User: The target is a putative mercury ion binding protein from Bacillota.

Target sequence: MTTVKIAGMSCNHCVMGVKKALSAIPGIENLQVEIGAARLEGNVDLEAVKRAIEEEGYEVVEVA

Starting antibody Fv, numbered sequentially along each chain: VH: QVQLKESGPGLVAPSQSLSITCTVSGFTFTRYVDHWVRQPPGKGLEWLGIIDAKDSALYDSALMSRLSISKDNSKSQVFLKMNSLQSTDTAMYYCASDLHIVDEAEDYWGQGTLVTVSA VL: DVLMTQTPLSLPVSLGDQASISCRSSQILQFDDGIDNLEWYLQKPGQSPKLLIYKASNLASGVPDRFSGSGSGTDFTLKISGVEAEDLGVYYCFQLGFETATFGGGTQLEIK

This is the structural model for those sequences.
Amino acid sequence: MTTVKIAGMSCNHCVMGVKKALSAIPGIENLQVEIGAARLEGNVDLEAVKRAIEEEGYEVVEVA
Amino acid sequence: QVQLKESGPGLVAPSQSLSITCTVSGFTFTRYVDHWVRQPPGKGLEWLGIIDAKDSALYDSALMSRLSISKDNSKSQVFLKMNSLQSTDTAMYYCASDLHIVDEAEDYWGQGTLVTVSA
Amino acid sequence: DVLMTQTPLSLPVSLGDQASISCRSSQILQFDDGIDNLEWYLQKPGQSPKLLIYKASNLASGVPDRFSGSGSGTDFTLKISGVEAEDLGVYYCFQLGFETATFGGGTQLEIK
């Protein structure tokens, strides 16, 4: 399980935007998004994840 | 240290428009999202709207036809415009910035600016 | 729109007492992730509001651990153990939903 910490999200509308963007990335399993974080499993291209979140206007601050 | 200051008109006539500027000083402005909140004298807090890092705004449903929120990241400023003012729009107007990450949250508020709508 | 109802409207306490404030929403606040994005704010006399609790139970940065939040769905509680003079003021619950946000009506904590 990978936790991506995200700044700039403030509402459930933001959560849905990130969910939609990340759902398009192959290999992600068990995606969960909340205000401030995305949690994901699977064989995942983390640079693609970061790009998708940043294209939505948010900032990735940590990947753990 | 993040600091916010609202600058508004003070006294406004009914039916006119309100413009308030929130100037944010400090580091990492783009990590925060910005709210506008008002408080009529002697009453509770009323949320007006939010603008996110992508300049997308959401508004209180009852006020959305009269509200506009925008920001200028290069100047670290957030703007509130409200049209068609009534005496019931008399309030202290606050801007606030917040940061929510999964395991931490912090907020900063301006001291507020009083707007009085009087004939 | 989500209505947030706080009780009581006024809560007189003695210093050192426990205080308990209720907030009820007209709709379940959990979004499809099971997270209650319910916040608590304190506005001390003559000051701007300040965040105390986020996601129903998490303390914001710098908030003393005598504050605690609990609840889920539609029924939420803020508790203050050992009330101090600096805790006096008006407490608001707040929800930021899918399209809009709502403050509760406020609860004034005051010395009896």

Nothing here is measured in a lab: the structures are predicted, and each outcome is a model's judgment of the interface.

What comes of changing heavy alanine 53 to histidine and light aspartate 33 to glutamate?

Reply: Predicted affinity is lower. Heavy Ala53 in CDR-H2 grazes target Gly8 and Gly57, and light Asp33 in CDR-L1 grazes target Val33 and Glu34. Either larger replacement might crowd its site, but the model cannot place this variant reliably.

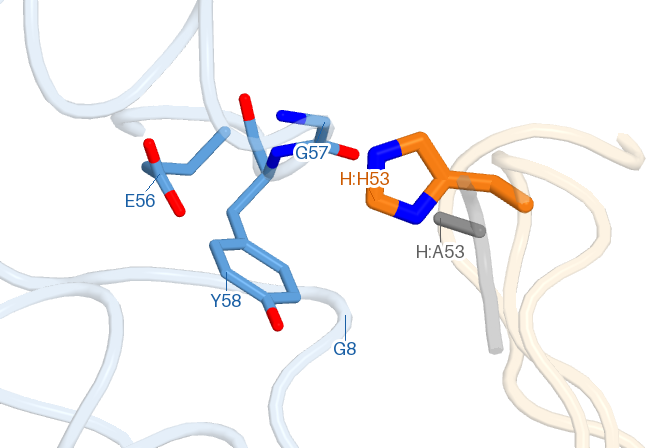
Heavy alanine 53 to histidine, laid onto the starting pose near target Gly8 and Gly57, with the old side chain gray, the new orange and target residues blue. Dashes in these pictures mark polar contacts in a single prediction; some don't hold up in repeat predictions, and the text doesn't count them.

User: And heavy lysine 54 to glutamate with light isoleucine 35 to asparagine?

Reply: This variant is a far poorer predicted binder. Heavy Lys54 hydrogen-bonds to the target's Glu55 backbone and lies against Glu56 and Gly57, while light Ile35 rests on target Glu34. A negative charge beside glutamates could be repelled, though the new pose is uncertain and neither substitution is isolated.

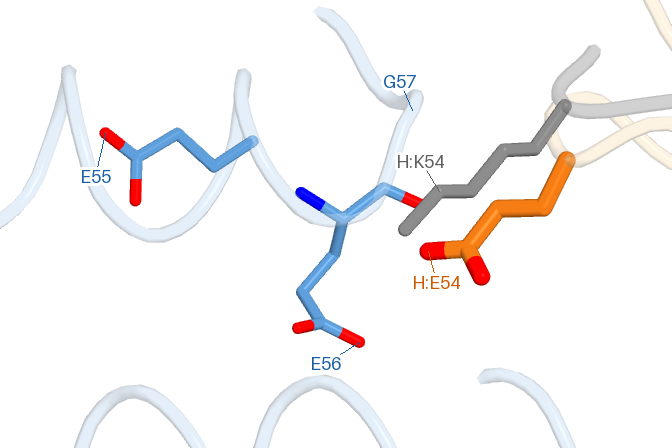
Heavy lysine 54 to glutamate, with target Glu55, Glu56 and Gly57.

User: What about heavy arginine 31 to serine, heavy alanine 53 to glutamine and light aspartate 33 to isoleucine?

Reply: It is less likely to bind, by the model, and has no dependable pose. Heavy Arg31 in CDR-H1 salt-bridges to target Glu59 and covers Ala7 and Val61. Serine lacks that charge and reach, although the other substitutions may contribute.

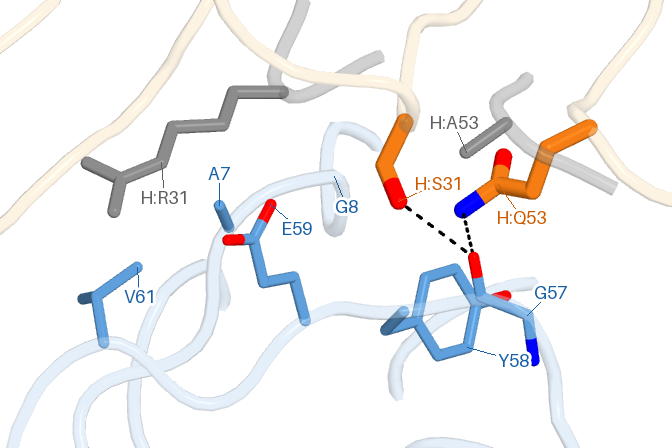
Heavy arginine 31 to serine and alanine 53 to glutamine, with target Ala7, Gly8 and Glu59.

User: Heavy alanine 53 to valine, heavy histidine 100 to arginine and light aspartate 33 to asparagine?

Reply: Predicted affinity is higher, making this the working design. Heavy Val53 settles against target Gly8 and Tyr58, and heavy Arg100 in CDR-H3 keeps histidine's contact with target Ile35. Light Asn33, whose amide can donate a hydrogen bond, gains one to the target's Val33 backbone. Heavy Lys54 also bonds to the target's Glu56 backbone. The credit belongs to the set.

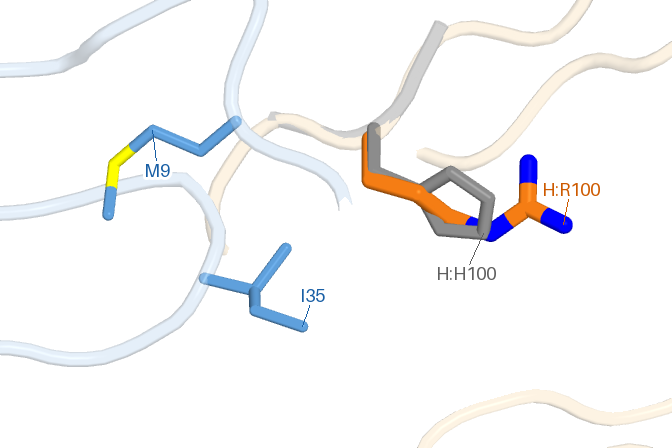
Heavy histidine 100 to arginine, with target Met9 and Ile35.

User: How do heavy isoleucine 101 to aspartate and light isoleucine 35 to tyrosine fare?

Reply: Predicted affinity is much lower. Heavy Ile101 lies against target Lys5, and light Ile35 now just brushes target Glu34. Losing a hydrophobic side chain or adding a bulky ring could be responsible; without a trustworthy pose, that stays open.

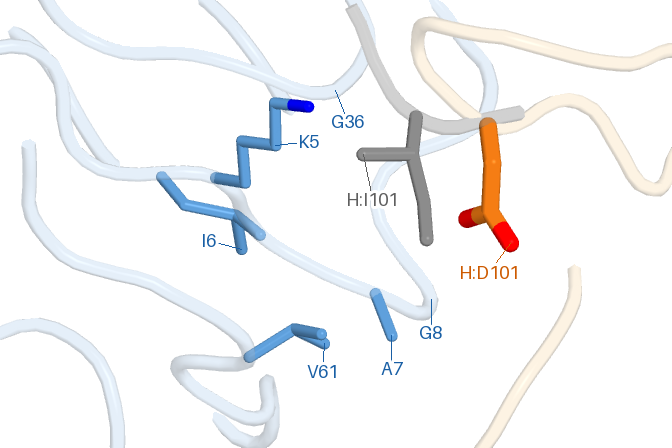
Heavy isoleucine 101 to aspartate, with target Lys5, Ala7 and Val61.

User: And light isoleucine 35 to phenylalanine alone?

Reply: The result is a poorer predicted binder. The ring sits more fully on target Glu34, and heavy Asp98 gains a hydrogen bond to target Ser10. However, heavy Arg31 leaves target Ala7 and light Phe31 leaves target Met16, suggesting that the bulk shifts the fit.

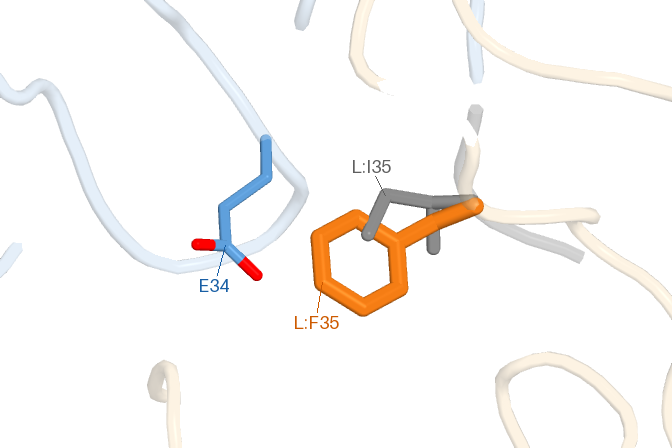
Light isoleucine 35 to phenylalanine, with target Glu34.

User: What does light asparagine 37 to tyrosine do?

Reply: Predicted affinity is about the same, so the working design stands. This CDR-L1 position trades a hydrogen bond with target Asn12 for one with the Ile35 backbone. Light Ile35 moves onto target Glu34, but heavy Arg100 loses target Ile35 and light Phe31 loses target Val15 and Met16, perhaps cancelling any gain.

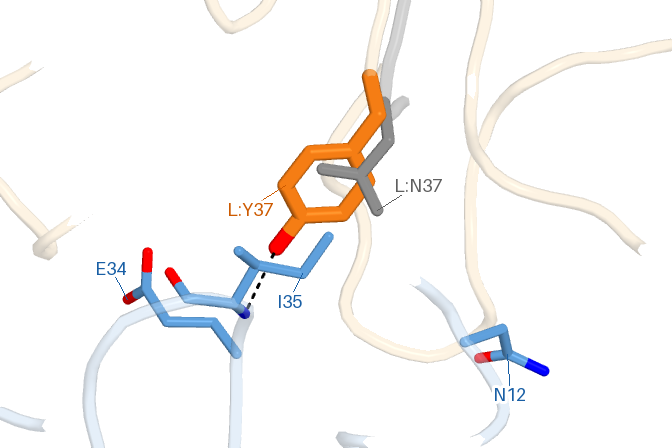
Light asparagine 37 to tyrosine, with target Asn12, Glu34 and Ile35.

User: Light glycine 97 to phenylalanine?

Reply: By the model, it is about as likely to bind. Where glycine in CDR-L3 only skims the target, phenylalanine lies against Asn12 and bonds to it backbone to backbone. Light Asn37 loses its hold on target Asn12 and Ile35, so this looks like an even exchange and is not kept.

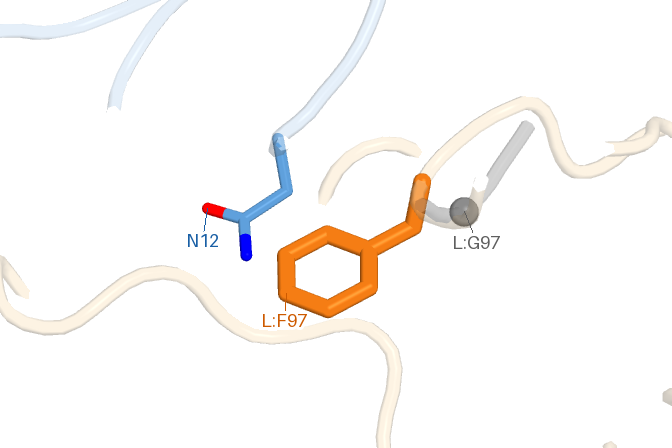
Light glycine 97 to phenylalanine, with target Asn12.

User: What if light asparagine 37 goes to leucine and light phenylalanine 98 to leucine?

Reply: The variant is far less likely to bind, by the model, with no reliable pose. Leucine's side chain cannot make light Asn37's hydrogen bond to target Asn12, and offers less surface than light Phe98, which covers target Asn12, His13 and Met16. Either loss could matter.

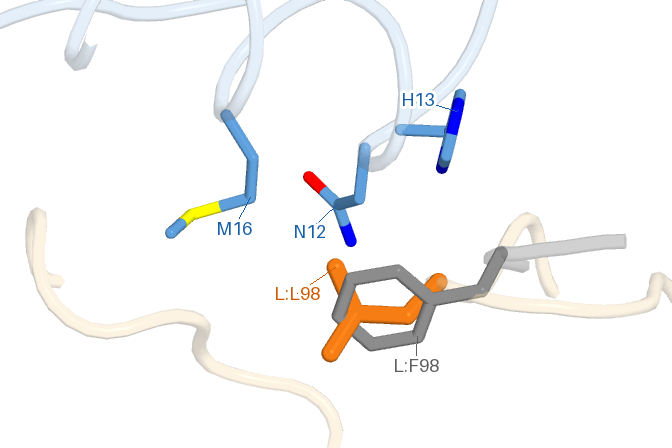
Light phenylalanine 98 to leucine, with target Asn12, His13 and Met16.

User: Heavy valine 33 to asparagine, light aspartate 32 to glutamate and light glycine 97 to phenylalanine?

Reply: This is a better predicted binder and becomes the working design. Heavy position 33 swaps contact with target Ser10 for a hydrogen bond to the Gly8 backbone. Light Glu32 preserves the salt bridge to target Lys19, and light Phe97 again engages target Asn12, though heavy Lys54 leaves target Glu56. Since Phe97 was neutral alone, the gain presumably needs one or both companions.

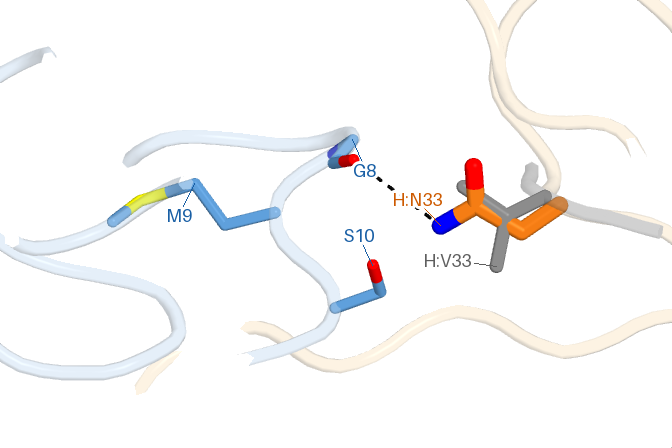
Heavy valine 33 to asparagine, with target Gly8, Met9 and Ser10.

User: And heavy valine 102 to tyrosine?

Reply: Predicted affinity hardly moves, and valine stays. Both residues lie against target Lys5, Glu34 and Ala37 and share a backbone hydrogen bond with Gly36. Tyrosine also reaches target Thr3 and hydrogen-bonds to Arg39; the contacts don't explain why that brings no benefit.

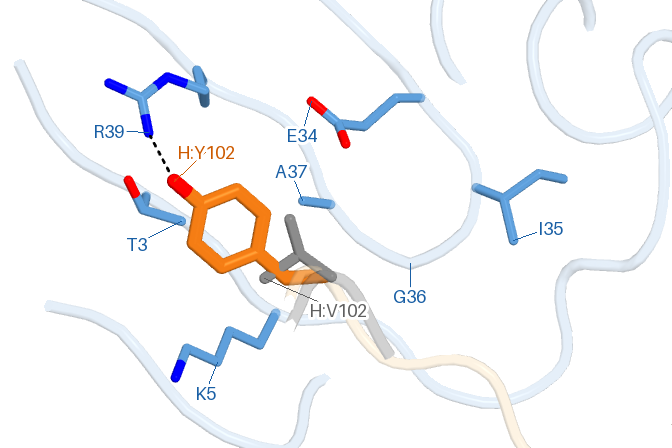
Heavy valine 102 to tyrosine, with target Thr3, Lys5, Gly36 and Arg39.

User: What about heavy valine 53 to isoleucine, heavy arginine 100 to leucine and light leucine 96 to glycine?

Reply: Predicted affinity is lower. Heavy Ile53 still meets target Gly8 and Tyr58, heavy Leu100 still meets target Ile35, and light position 96 remains loosely near target Ser10 and Cys11. Heavy Val102 loses target Glu34, but such small changes leave the drop largely unexplained.

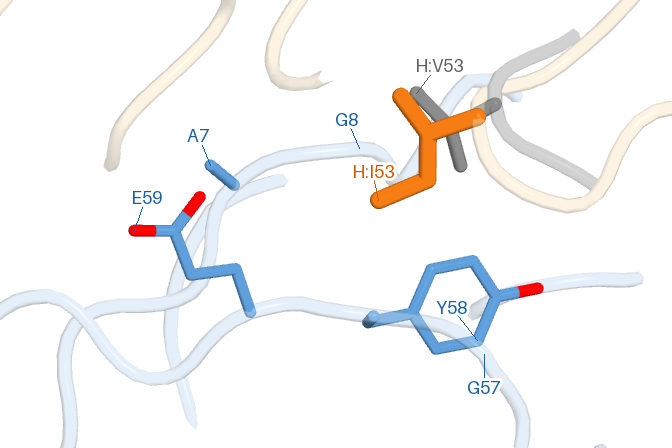
Heavy valine 53 to isoleucine, with target Gly8 and Tyr58.

User: Heavy arginine 100 to alanine, light asparagine 37 to leucine and light phenylalanine 97 to tyrosine?

Reply: Together they give a much poorer predicted binder, which the model cannot position with confidence. Alanine probably falls short of target Ile35, and light Tyr97 adds a hydroxyl to the ring beside target Asn12. Light Leu37 again accompanies a steep fall, although the asparagine it replaces now only skims target Ser10 and Ile35.

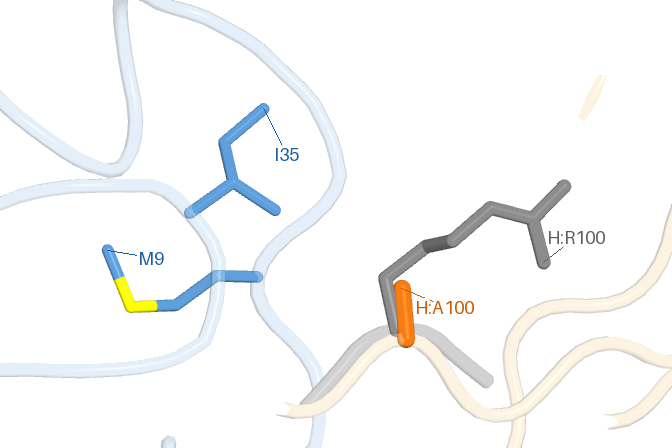
Heavy arginine 100 to alanine, with target Met9 and Ile35.

User: Light phenylalanine 98 to tyrosine?

Reply: Predicted affinity is essentially unchanged, so phenylalanine remains. By now this CDR-L3 ring only brushes target Cys11, as does tyrosine, so the hydroxyl likely has little to engage.

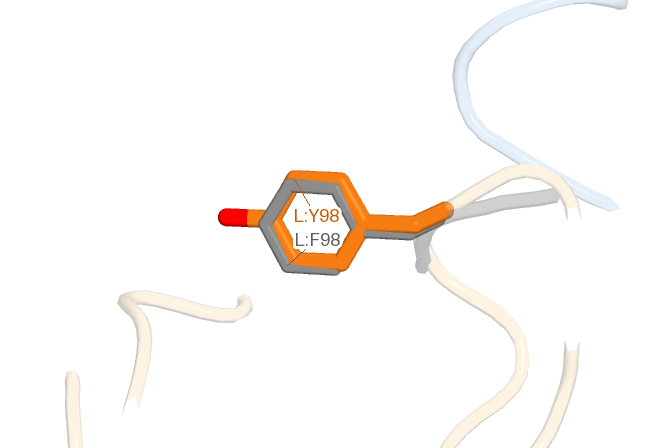
Light phenylalanine 98 to tyrosine, with no target residue close enough to draw.

User: And light lysine 55 to phenylalanine with light phenylalanine 97 to isoleucine?

Reply: By the model, binding is much less likely. Light Phe55 in CDR-L2 still touches target Ile35, but lacks lysine's salt bridge to Glu34 and hydrogen bond to the Ile35 backbone. Light Ile97 loses the backbone bond and close contact with target Asn12. Polar anchors vanish at both sites, so either may account for it.

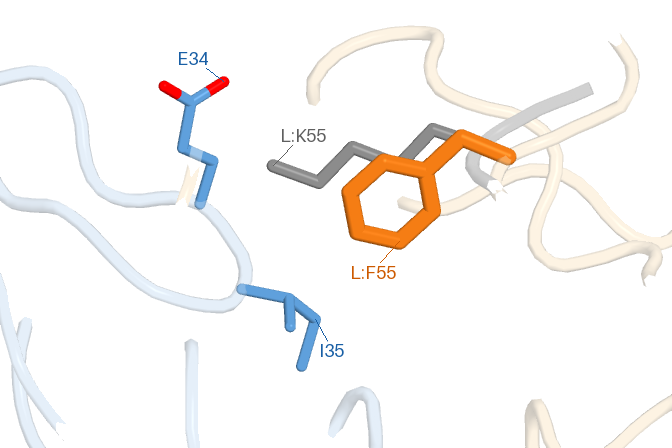
Light lysine 55 to phenylalanine, with target Glu34 and Ile35.

User: How does heavy asparagine 33 to arginine fare?

Reply: Predicted affinity is far lower. Arginine exchanges the bond to the target's Gly8 backbone for bonds to the Met9 and Ser10 backbones, while heavy Arg100 loses target Ile35. Since valine and asparagine both fit here, a long, charged side chain probably suits this loop poorly.

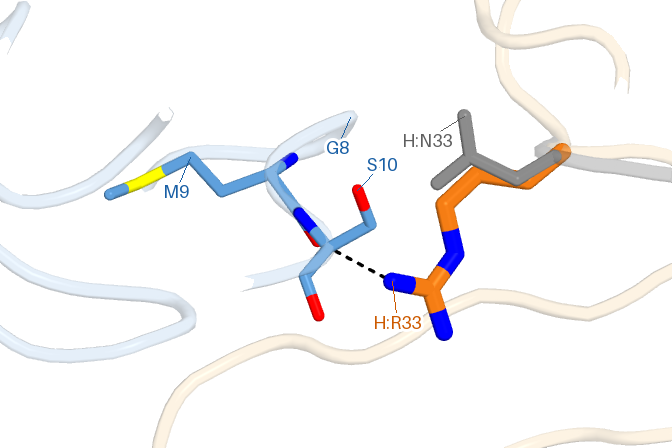
Heavy asparagine 33 to arginine, with target Gly8, Met9 and Ser10.

User: Light asparagine 37 to tyrosine with light leucine 96 to histidine?

Reply: The pair is more likely to bind, by the model, and joins the working design. Both positions go from glancing contact to hydrogen bonds with target backbone: light Tyr37 to Ile35, and light His96 to Ser10. That seems to outweigh lost contacts such as heavy Arg100's with target Ile35. Tyrosine was neutral earlier, but it then displaced a bond to target Asn12, so histidine cannot take sole credit.

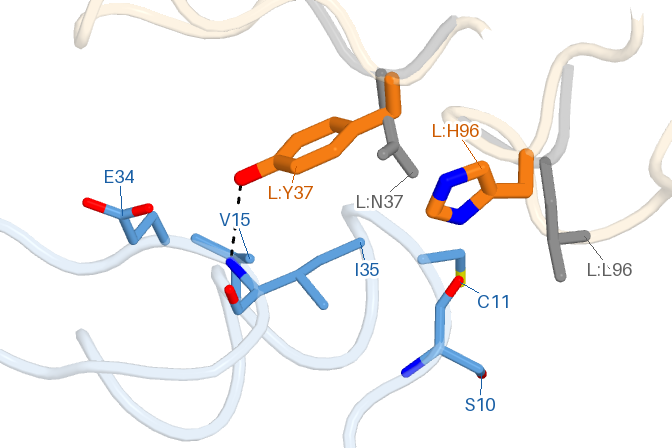
Light asparagine 37 to tyrosine and leucine 96 to histidine, with target Ser10, Cys11 and Ile35.

User: And light phenylalanine 31 to aspartate?

Reply: Predicted affinity is higher, and the working design takes this substitution. The CDR-L1 ring rests on target Asn12, Val15 and Met16, whereas aspartate only grazes Asn12, Val33 and Glu34. Light Lys55 regains its bond to the target's Ile35 backbone. Removing bulk may let the light chain seat better, though the contacts explain this only partly.

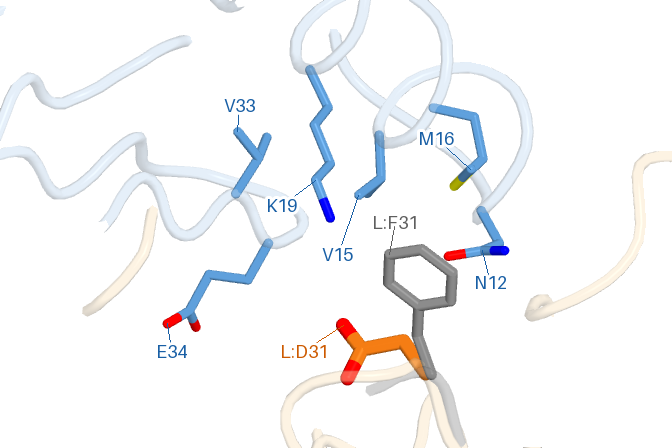
Light phenylalanine 31 to aspartate, with target Asn12, Val15, Met16 and Glu34.

User: Which design comes out best, and what does this target want?

Reply: That last variant is best, a far better predicted binder than the start, with a confidently modelled interface. It carries heavy Asn33, Val53 and Arg100, and light Asp31, Glu32, Asn33, Tyr37, His96 and Phe97.

Final sequence: VH: QVQLKESGPGLVAPSQSLSITCTVSGFTFTRYNDHWVRQPPGKGLEWLGIIDVKDSALYDSALMSRLSISKDNSKSQVFLKMNSLQSTDTAMYYCASDLRIVDEAEDYWGQGTLVTVSA VL: DVLMTQTPLSLPVSLGDQASISCRSSQILQDENGIDYLEWYLQKPGQSPKLLIYKASNLASGVPDRFSGSGSGTDFTLKISGVEAEDLGVYYCFQHFFETATFGGGTQLEIK

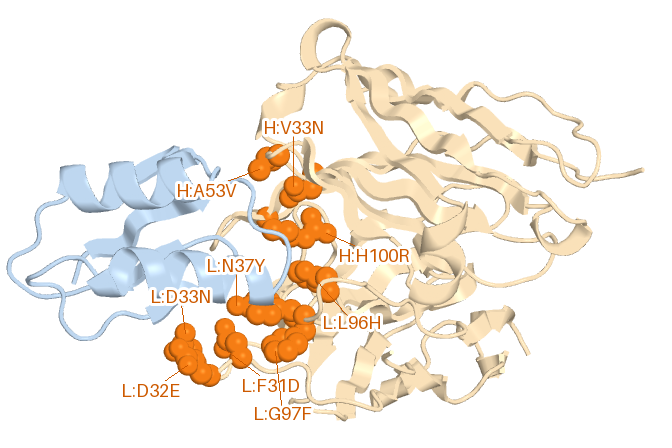
The final complex, with the target pale blue, the binder pale orange and side chains that differ from the start as orange spheres.

The predictions favor hydrogen bonds to the target's exposed backbone: heavy Asn33 to Gly8, heavy Val102 to Gly36, and light Asn33, Tyr37, His96 and Phe97 to Val33, Ile35, Ser10 and Asn12 respectively. They retain complementary charges, with heavy Arg31 and Asp103 facing target Glu59 and Lys5, and light Glu32 and Lys55 facing target Lys19 and Glu34. Compact hydrophobic side chains suit heavy 53, against target Gly8 and Tyr58, and heavy 101, against target Lys5, Ala7 and Val61.

Single substitutions argue against arginine at heavy 33 and phenylalanine at light 35, and for aspartate over phenylalanine at light 31. Less certainly, since these come in combinations, the predictions discourage acids at heavy 54 or 101, leucine at light 37, and removing the positive charge from heavy 31 or light 55. Extra contact alone does not reliably raise predicted affinity.